Fitting a small helical binder to shikimate kinase

A proline marks one edge of this binding site, its rigid ring sitting just where a loop turns into a helix. It belongs to our target, shikimate kinase from Actinomycetaceae. Here a 64-residue minibinder is varied against that site, and each mutant is made from the best design so far and compared with it. All structures and effects on binding come from computer prediction, not from measurements at the bench.

Target sequence: MTSTIILIGVSGAGKSDIARAIAAQSGLELHEFEESFENVMGEDDSQFLVRRGEAQYEEAALRVAMDLLDREGVITLAPGVACTQKVGEKLRVLRAEGALVVEVFADISTLMRRTGLNAPRSVALGPTRKIFTDMVAAYRADFAGLADLVIDTSLSKPEHVAARVLAFNG

Starting binder sequence: MTEEDKEFLRLMKEVRETDDIEVLQEALRLAQRMLERALALGDEKKAKIAAAFYRKALKVLLNK

Predicted structure:
């Protein structure tokens, strides 16, 4: 039984709900990036990015991620920091030591719906759908090779995905 | 300056000052409408502004 499960994926893929379900089903501690960022930096991560800019955010996010990756339990990482060279190297070490790295993703329509961007008036395939698609694809390309298990969550409830993750490990 | 343009500028400012997900989602939906309209009218300057804002706000949303 692994003592550490690390989830990566963009917002809308179900990362947070799935992490909570894994913790509930397994009894493992839950360490979410967003909560840890606020605890360490004293400020919400999205506010930090907006107010302080990308460079300062990237430095802070890396510090938070490296601290998280020293813990045991269910860990979530923000997509941007998960794509960094330093975090990627750490994930490879942790996988070699028995940690399970899981990428969760969903199709573009599902991601847009879950993030509130697929309103009825935006049903046409337009330039913003292309921007969204390209950005998600860039993250997923950067995730390539990091995960032991890659799960499409488009048609699955968080509890079902959590059970699959735990069964994979068992 | 249209009412939609005024709302867009307001939301651009508000997003810089808050991370409320509903404000972020509203701003993204408005930027989408403005980009689509700007492209339909051939307004390249407005289209670039709307697209740039959409990318910035989307990065925040996708990292939540």
């Amino acid at each position: 039984m692994t003592s550490t499960i690390i989830l990566i994926g963009v917002s809308g893929a179900g990362k947070s709900d799935i992490a909570r379900a894994i913790a509930a089903q397994s009894g493992l501690e839950l360490h979410e990036f967003e909560e840890s960022f606020e605890n360490v930096m004293g400020e919400d991560d999205s506010q930090f990015l907006v107010r302080r800019g990308e460079a300062q955010y990237e430095e802070a996010a890396l510090r938070v991620a490296m601290d998280l990756l020293d813990r045991e339990g269910v860990i979530t990482l923000a997509p941007g920091v998960a794509c960094t060279q330093k975090v990627g190297e750490k994930l490879r070490v942790l996988r070699a030591e028995g940690a399970l790295v899981v990428e969760v993703f969903a199709d573009i329509s599902t991601l847009m719906r879950r993030t509130g961007l697929n309103a009825p008036r935006s049903v046409a395939l337009g330039p913003t759908r292309k921007i969204f698609t390209d950005m998600v694809a860039a993250y997923r390309a950067d995730f390539a090779g990091l995960a032991d298990l890659v799960i499409d969550t488009s048609l699955s409830k968080p509890e079902h995905v959590a059970a699959r993750v735990l069964a994979f490990n068992g | 300056m249209t009412e939609e343009d005024k709302e867009f500028l307001r939301l651009m400012k508000e997003v810089r000052e808050t991370d409320d997900i509903e404000v972020l989602q509203e701003a993204l939906r408005l930027a989408q409408r403005m980009l689509e309209r700007a492209l339909a009218l051939g307004d390249e300057k407005k289209a670039k502004i709307a697209a740039a804002f959409y990318r910035k706000a989307l990065k925040v949303l996708l990292n939540k």

The proline is target P127. At the start, the binder's second helix lies against it and against target T115 to L117. The end of the first helix meets target V50, while the third helix runs past target I131, F132 and M135 toward the loop holding target S11. Substitutions always refer to the binder.

Would the L28F mutant be predicted to bind less well than the starting design?

Result: Yes, less well. Binder L28, in the second helix, rests against target L117. With phenylalanine there, the model cannot place the binder reliably. The larger, stiffer ring may not fit, though there are no new contacts to confirm that. The starting design stays.

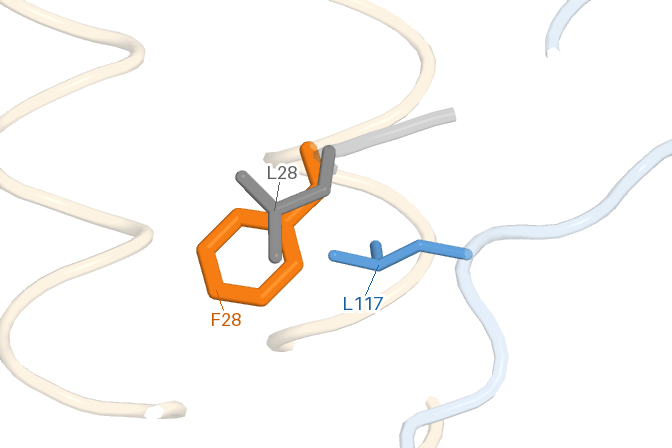
L28F beside target L117, with the old side chain in gray, the new one in orange and the target in blue. Each close-up shows one of several predicted models, with close polar atoms joined by dashes; the text goes by what most predictions agree on, which may be fewer bonds.

How does R16A/Y54W/N63R affect the computed favourability of binding?

Result: It goes down. Originally, binder R16 leans on target V50, and binder Y54 on target T128 and I131. Binder N63 touches target P79 and hydrogen bonds to target Y139 and the backbone of target G80. The mutant yields no dependable complex, so the loss cannot be assigned to any one substitution, and none is kept.

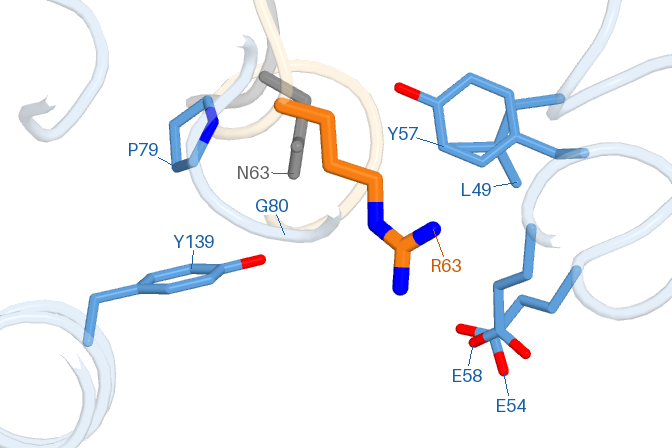
N63R among target residues including E54, Y57, E58, P79 and Y139.

Is R16G/L28A/N63T expected to increase affinity for the target?

Result: Yes, a large increase is expected. Binder G16 only grazes target Q47, V50 and R51, and binder A28 hardly reaches target L117. Binder T63 gives up the asparagine's hydrogen bonds and settles against target L49 and Y57. Elsewhere, the backbone of binder T18 gains a hydrogen bond to target Q47, while binder Q32 and L62 lose theirs to target T128 and S11.

Trimming side chains may let the helices seat more comfortably, but the three effects cannot be separated here. This mutant becomes the best design so far.

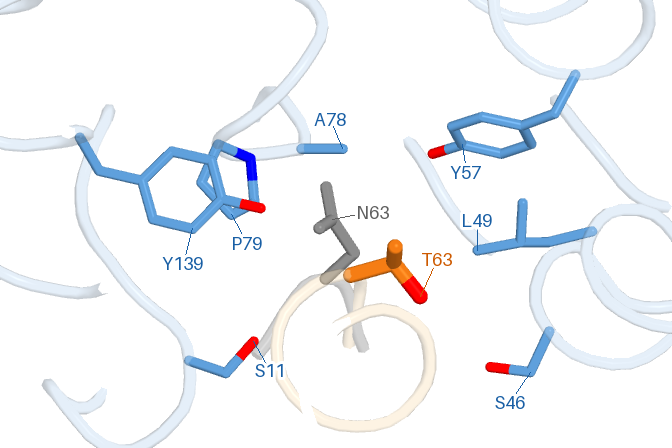
N63T with nearby target residues including L49, Y57, P79 and Y139.

If T18D/A50V/Y54W were made, would predicted binding suffer?

Result: Yes, severely. Beforehand, binder T18 bonds through its backbone to target Q47, and binder A50 has no lasting target contact. Binder Y54 lies against target T128 and I131 and hydrogen bonds to the threonine's backbone. No trustworthy binding arrangement emerges afterward, as with the earlier mutant containing Y54W. Tryptophan is bulkier and lacks tyrosine's hydroxyl, which makes it a suspect, but it is not tested alone. The mutant is dropped.

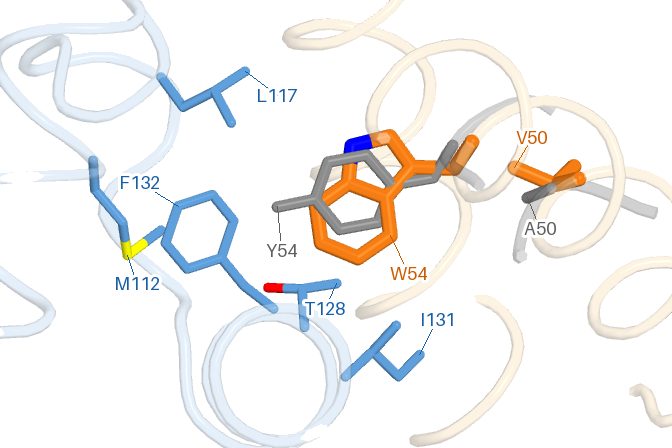
Y54W and A50V with target M112, L117, T128, I131 and F132.

Would L39N/Y54N/R55Q be expected to bind less well than the best design so far?

Result: Yes, far less well. Binder N39 loses the leucine's contact with target P127. Binder N54 still hydrogen bonds to target T128, and both it and binder Q55 touch target I131, but the aromatic ring that covered target T128 is gone. Binder R29 also loses its bond to the backbone of target G116. Small polar groups may be poor replacements for that lost packing surface. The set is not kept.

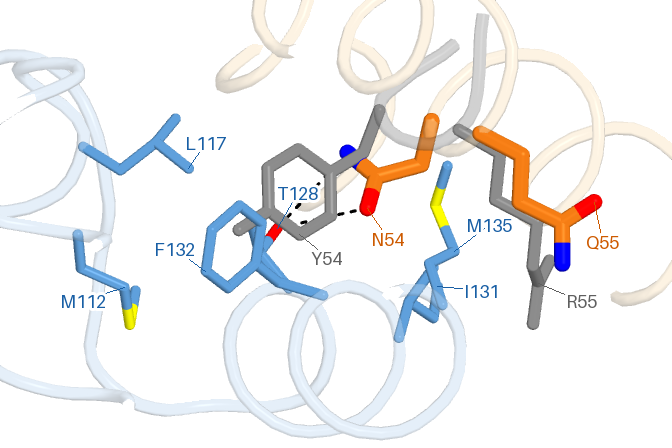
Y54N and R55Q facing target residues including T128, I131, F132 and M135.

What does T63R do to the modelled favourability of binding?

Result: It falls sharply. Binder T63, at the end of the third helix, sits against target L49 and Y57. Arginine keeps the leucine contact and forms salt bridges with target E54 and E58, but leaves the tyrosine. Distant contacts shift too, with binder T18 losing target Q47 and binder Q25 no longer resting on target T115. The long side chain probably disturbs the overall fit by more than its salt bridges repay. Threonine stays.

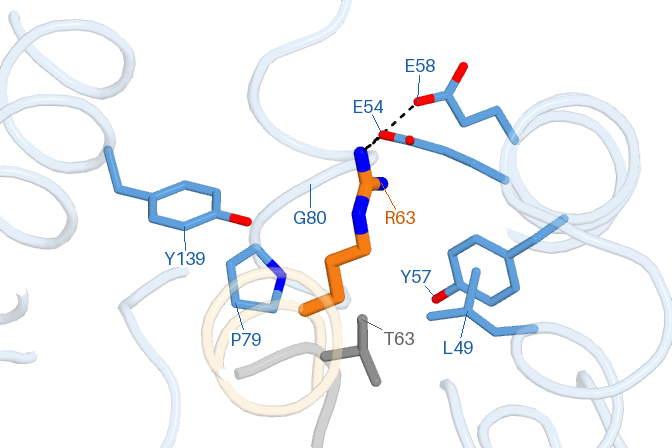
T63R with target residues including L49, E54, Y57 and E58.

Should D19G raise the predicted affinity?

Result: Yes, an increase is expected. Binder D19, in the loop after the first helix, holds a negative charge close to target E38 and D44, which are also negative. Glycine only brushes target D44 and Q47, and the backbones of binder G16 and E17 take over from binder T18 in bonding to target Q47. Relief of charge repulsion is the likely reason, perhaps helped by glycine's flexibility. D19G is carried forward.

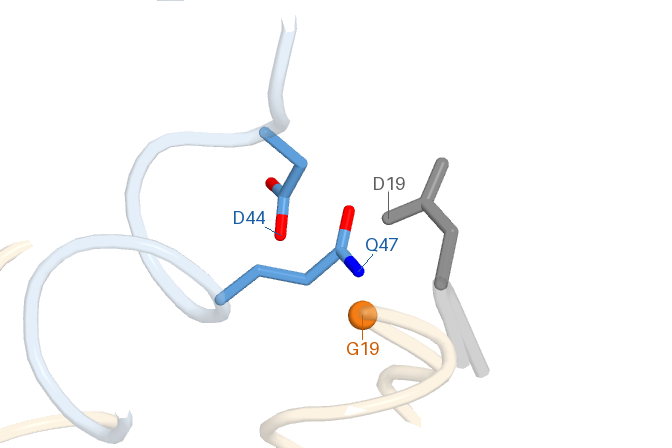
D19G next to target D44 and Q47.

Would binding suffer in the model with G19F/Q32L/L62F?

Result: Yes, it would. Binder F19 gains contact with target D44, S46 and Q47, and binder F62 trades target M135 for contacts that include target V136 and Y139. But leucine at binder position 32 cannot make the glutamine's hydrogen bonds to target N118, and binder Y54 loses its hold on target T128. Those losses may outweigh the added aromatic surface. All three substitutions are set aside.

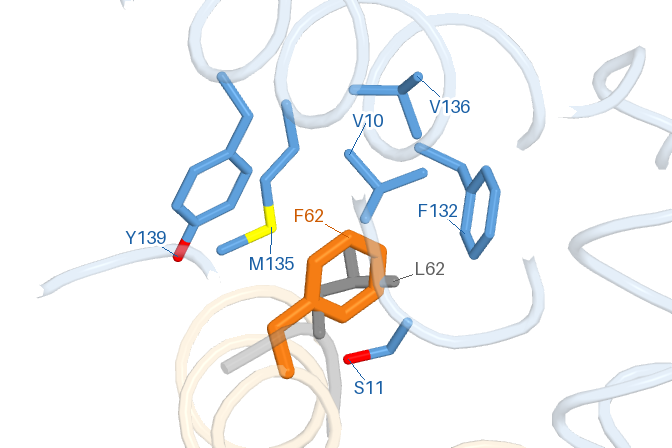
L62F among target V10, S11, F132, M135, V136 and Y139.

Is the E36S mutant predicted to bind less well than the best design so far?

Result: No, about as well. Binder E36, in the second helix, touches target T128 and hydrogen bonds to it, whereas the short serine just skims target L125. The glutamate's bond seems to be worth little overall, as can happen when water offers an equally good partner. With no gain, the design keeps E36.

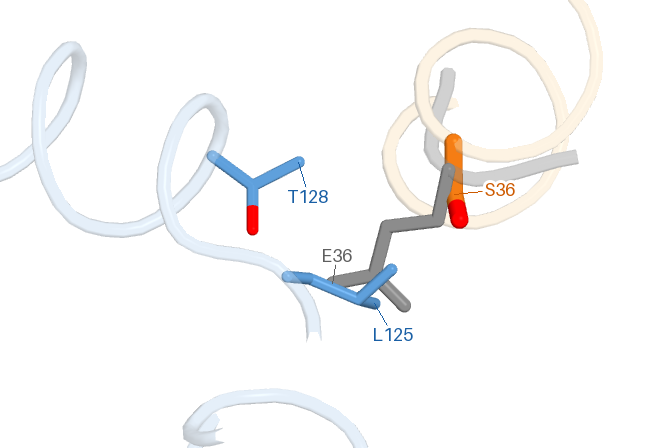
E36S near target L125 and T128.

How is the computed favourability of binding affected by L39D?

Result: It goes up. Leucine and aspartate both rest on target P127, while nearby binder E36 gains contact with that proline and a hydrogen bond to the backbone of target T128. The start of a helix has free backbone NH groups and a partial positive charge, so an acidic neighbour may suit it. That would also fit the neutral asparagine failing to hold this contact earlier, although it came with other substitutions. L39D joins the best design so far.

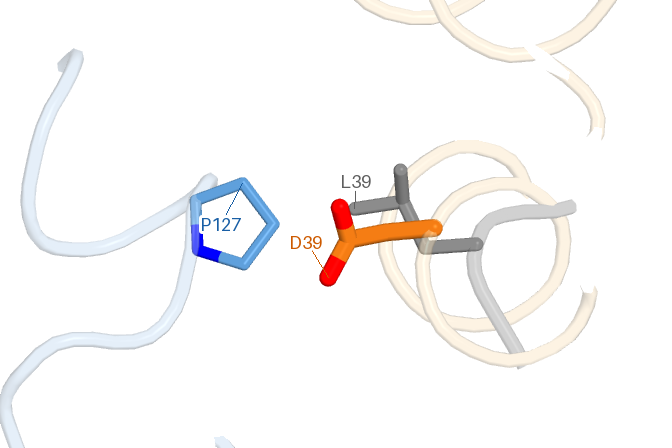
L39D beside target P127.

Is K59L expected to increase affinity?

Result: No; essentially no change is expected. Binder K59, in the third helix, lies along target E54 and forms a salt bridge with it. Leucine preserves the contact without the charge, suggesting that the bridge adds little. Lysine is retained.

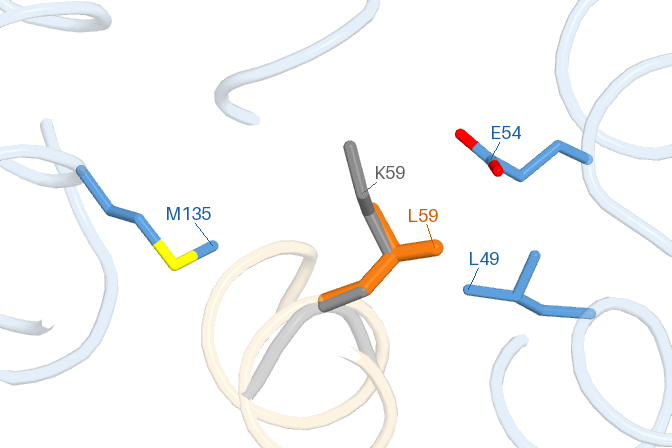
K59L with target L49, E54 and M135.

If E36D were made, would modelled binding suffer?

Result: No, it would hold steady. Aspartate keeps the charge but is one carbon shorter, so it loses the hydrogen bonds to target T128 and only lightly meets that residue and target P127. Together with the serine result, this suggests that binder position 36 is tolerant. The design is left as it is.

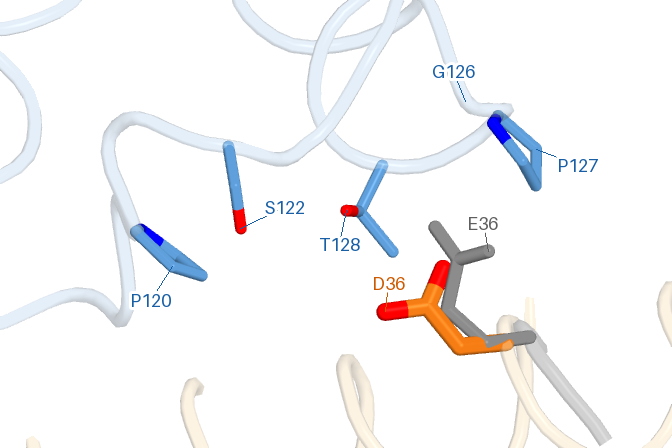
E36D with target P120, S122, G126, P127 and T128.

Would K64R be predicted to bind less well?

Result: No, about as well. The binder's last residue, K64, forms salt bridges with target E34 and D45, a hydrogen bond to target S46 and a backbone hydrogen bond to target S11. Arginine reproduces these bonds, so either positive side chain appears to suit this acidic patch. Lysine stays.

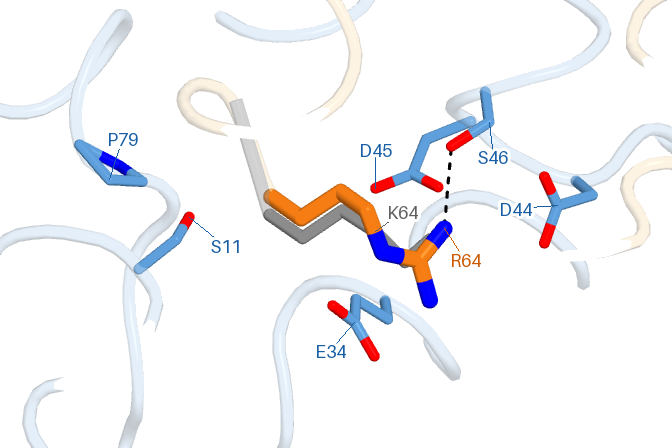
K64R among target residues including S11, E34, D45 and S46.

What happens to the predicted favourability of binding with V15A/K46Q/T63N?

Result: It is about the same. Binder A15 loses the valine's contact with target V50, and binder position 46 has no steady partner either way. Binder N63 replaces packing against target Y57 with hydrogen bonds to it and to the backbone of target G80. Restoring asparagine at no evident cost hints that the earlier large gain owed more to R16G or L28A, though effects could be cancelling here. The mutant is not adopted.

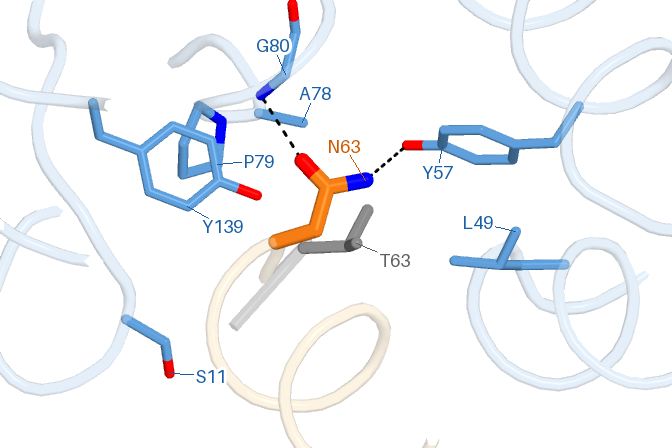
T63N with target residues including Y57, P79, G80 and Y139.

Should we expect higher affinity from T18H/L62F/T63A?

Result: No; little change is expected. Binder position 18 stays at the fringe of target Q47. Binder F62 keeps the leucine's contacts with target F132 and M135 and extends to target V136 and Y139, while binder A63 still meets target Y57. Since phenylalanine is tolerated here, the earlier decline with L62F may have come from its companions. Nothing is carried forward.

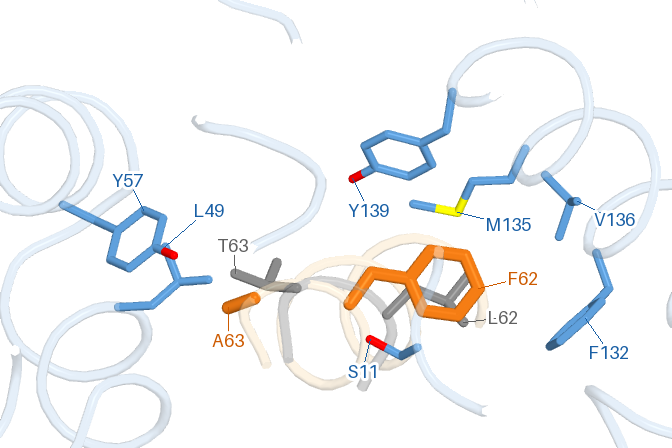
L62F and T63A with target residues including Y57, F132, M135 and Y139.

Would predicted binding suffer with V60W?

Result: Yes, it would. Binder V60, in the third helix, nestles against target S46, L49 and V50. Tryptophan keeps the latter two but loses the serine. Binder G16 also loses its backbone bond to target Q47, and binder L61 its contact with target T115. The large ring probably props the binder away from the surface. Valine remains.

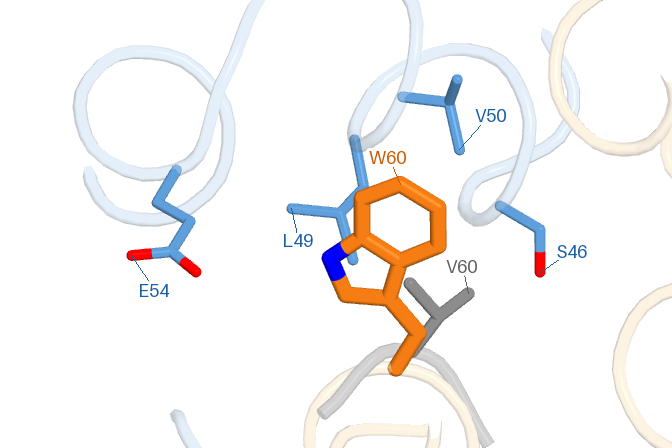
V60W against target S46, L49, V50 and E54.

Would the E17R mutant be expected to bind less well than the best design so far?

Result: No, about as well. Binder position 17, late in the first helix, hydrogen bonds to target Q47 through its backbone in both versions. That likely explains why even reversing the side chain's charge matters so little. Glutamate is kept.

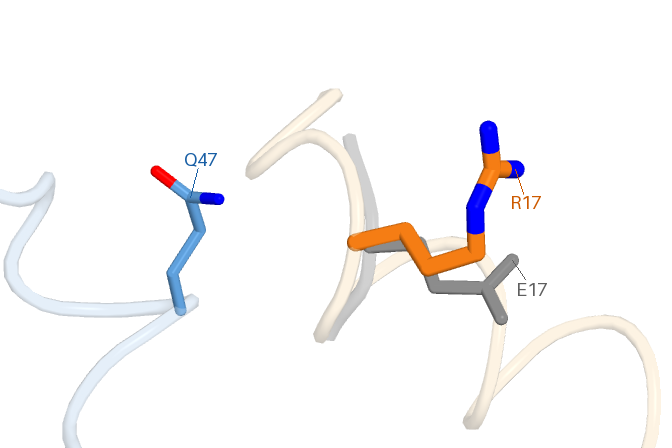
E17R beside target Q47.

How does Q25R/R55K/T63S affect the computed favourability of binding?

Result: It is essentially unaffected. Binder R25 copies the glutamine's contacts with target T115 and G116, and binder K55 lies on target I131 as the arginine does. Binder S63 makes only glancing contact with target Y57 and its surroundings, again suggesting that several compact residues can serve there. The mutant is not taken up.

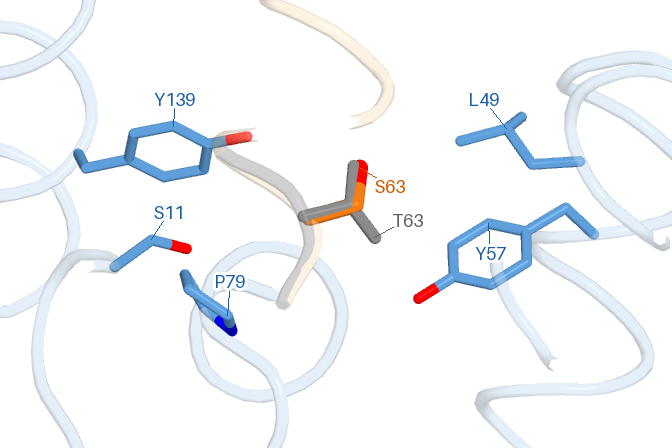
T63S with target S11, L49, Y57, P79 and Y139.

The best design overall carries R16G/D19G/L28A/L39D/N63T. It is predicted to bind far better than the start, and its interface is modelled with confidence.

Final binder sequence: MTEEDKEFLRLMKEVGETGDIEVLQEAARLAQRMLERADALGDEKKAKIAAAFYRKALKVLLTK

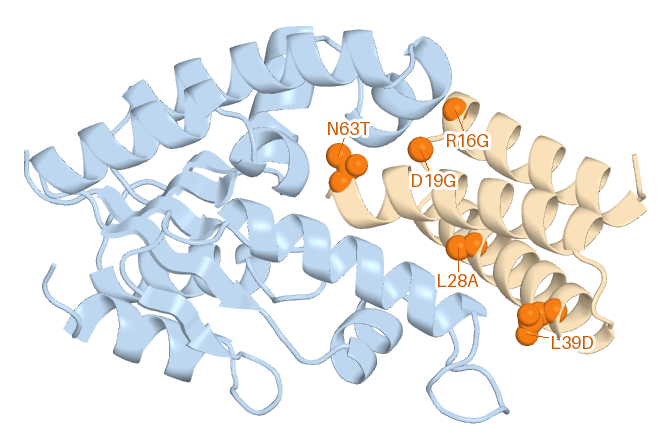
The whole final complex, with the target in pale blue, the binder in pale orange and the side chains that differ from the start as orange spheres.

For this target, the predictions favor a third helix with a closely fitting hydrophobic face. Binder L58 and L62 meet target F132 and M135, binder L61 meets target T115 and L117, and a compact binder V60 meets target L49 and V50. Binder Y54 combines packing with a hydrogen bond at target T128, and every mutant that replaces it fares worse, though always alongside other substitutions. The chain is best finished with a small residue at position 63, followed by lysine or arginine facing target E34 and D45.

Along the second helix, they favor aspartate at binder position 39 beside target P127, with polar side chains at binder positions 25, 29 and 32 bonding to the backbone from target T115 to N118. Small residues at binder positions 16 and 28 are favored as part of a set, and glycine at 19 on its own. Binder positions 17, 36 and 59 look more forgiving. The things to avoid are a negative charge at binder position 19, near target E38 and D44, and bulky side chains at binder positions 28, 60 and 63, even when one offers new salt bridges.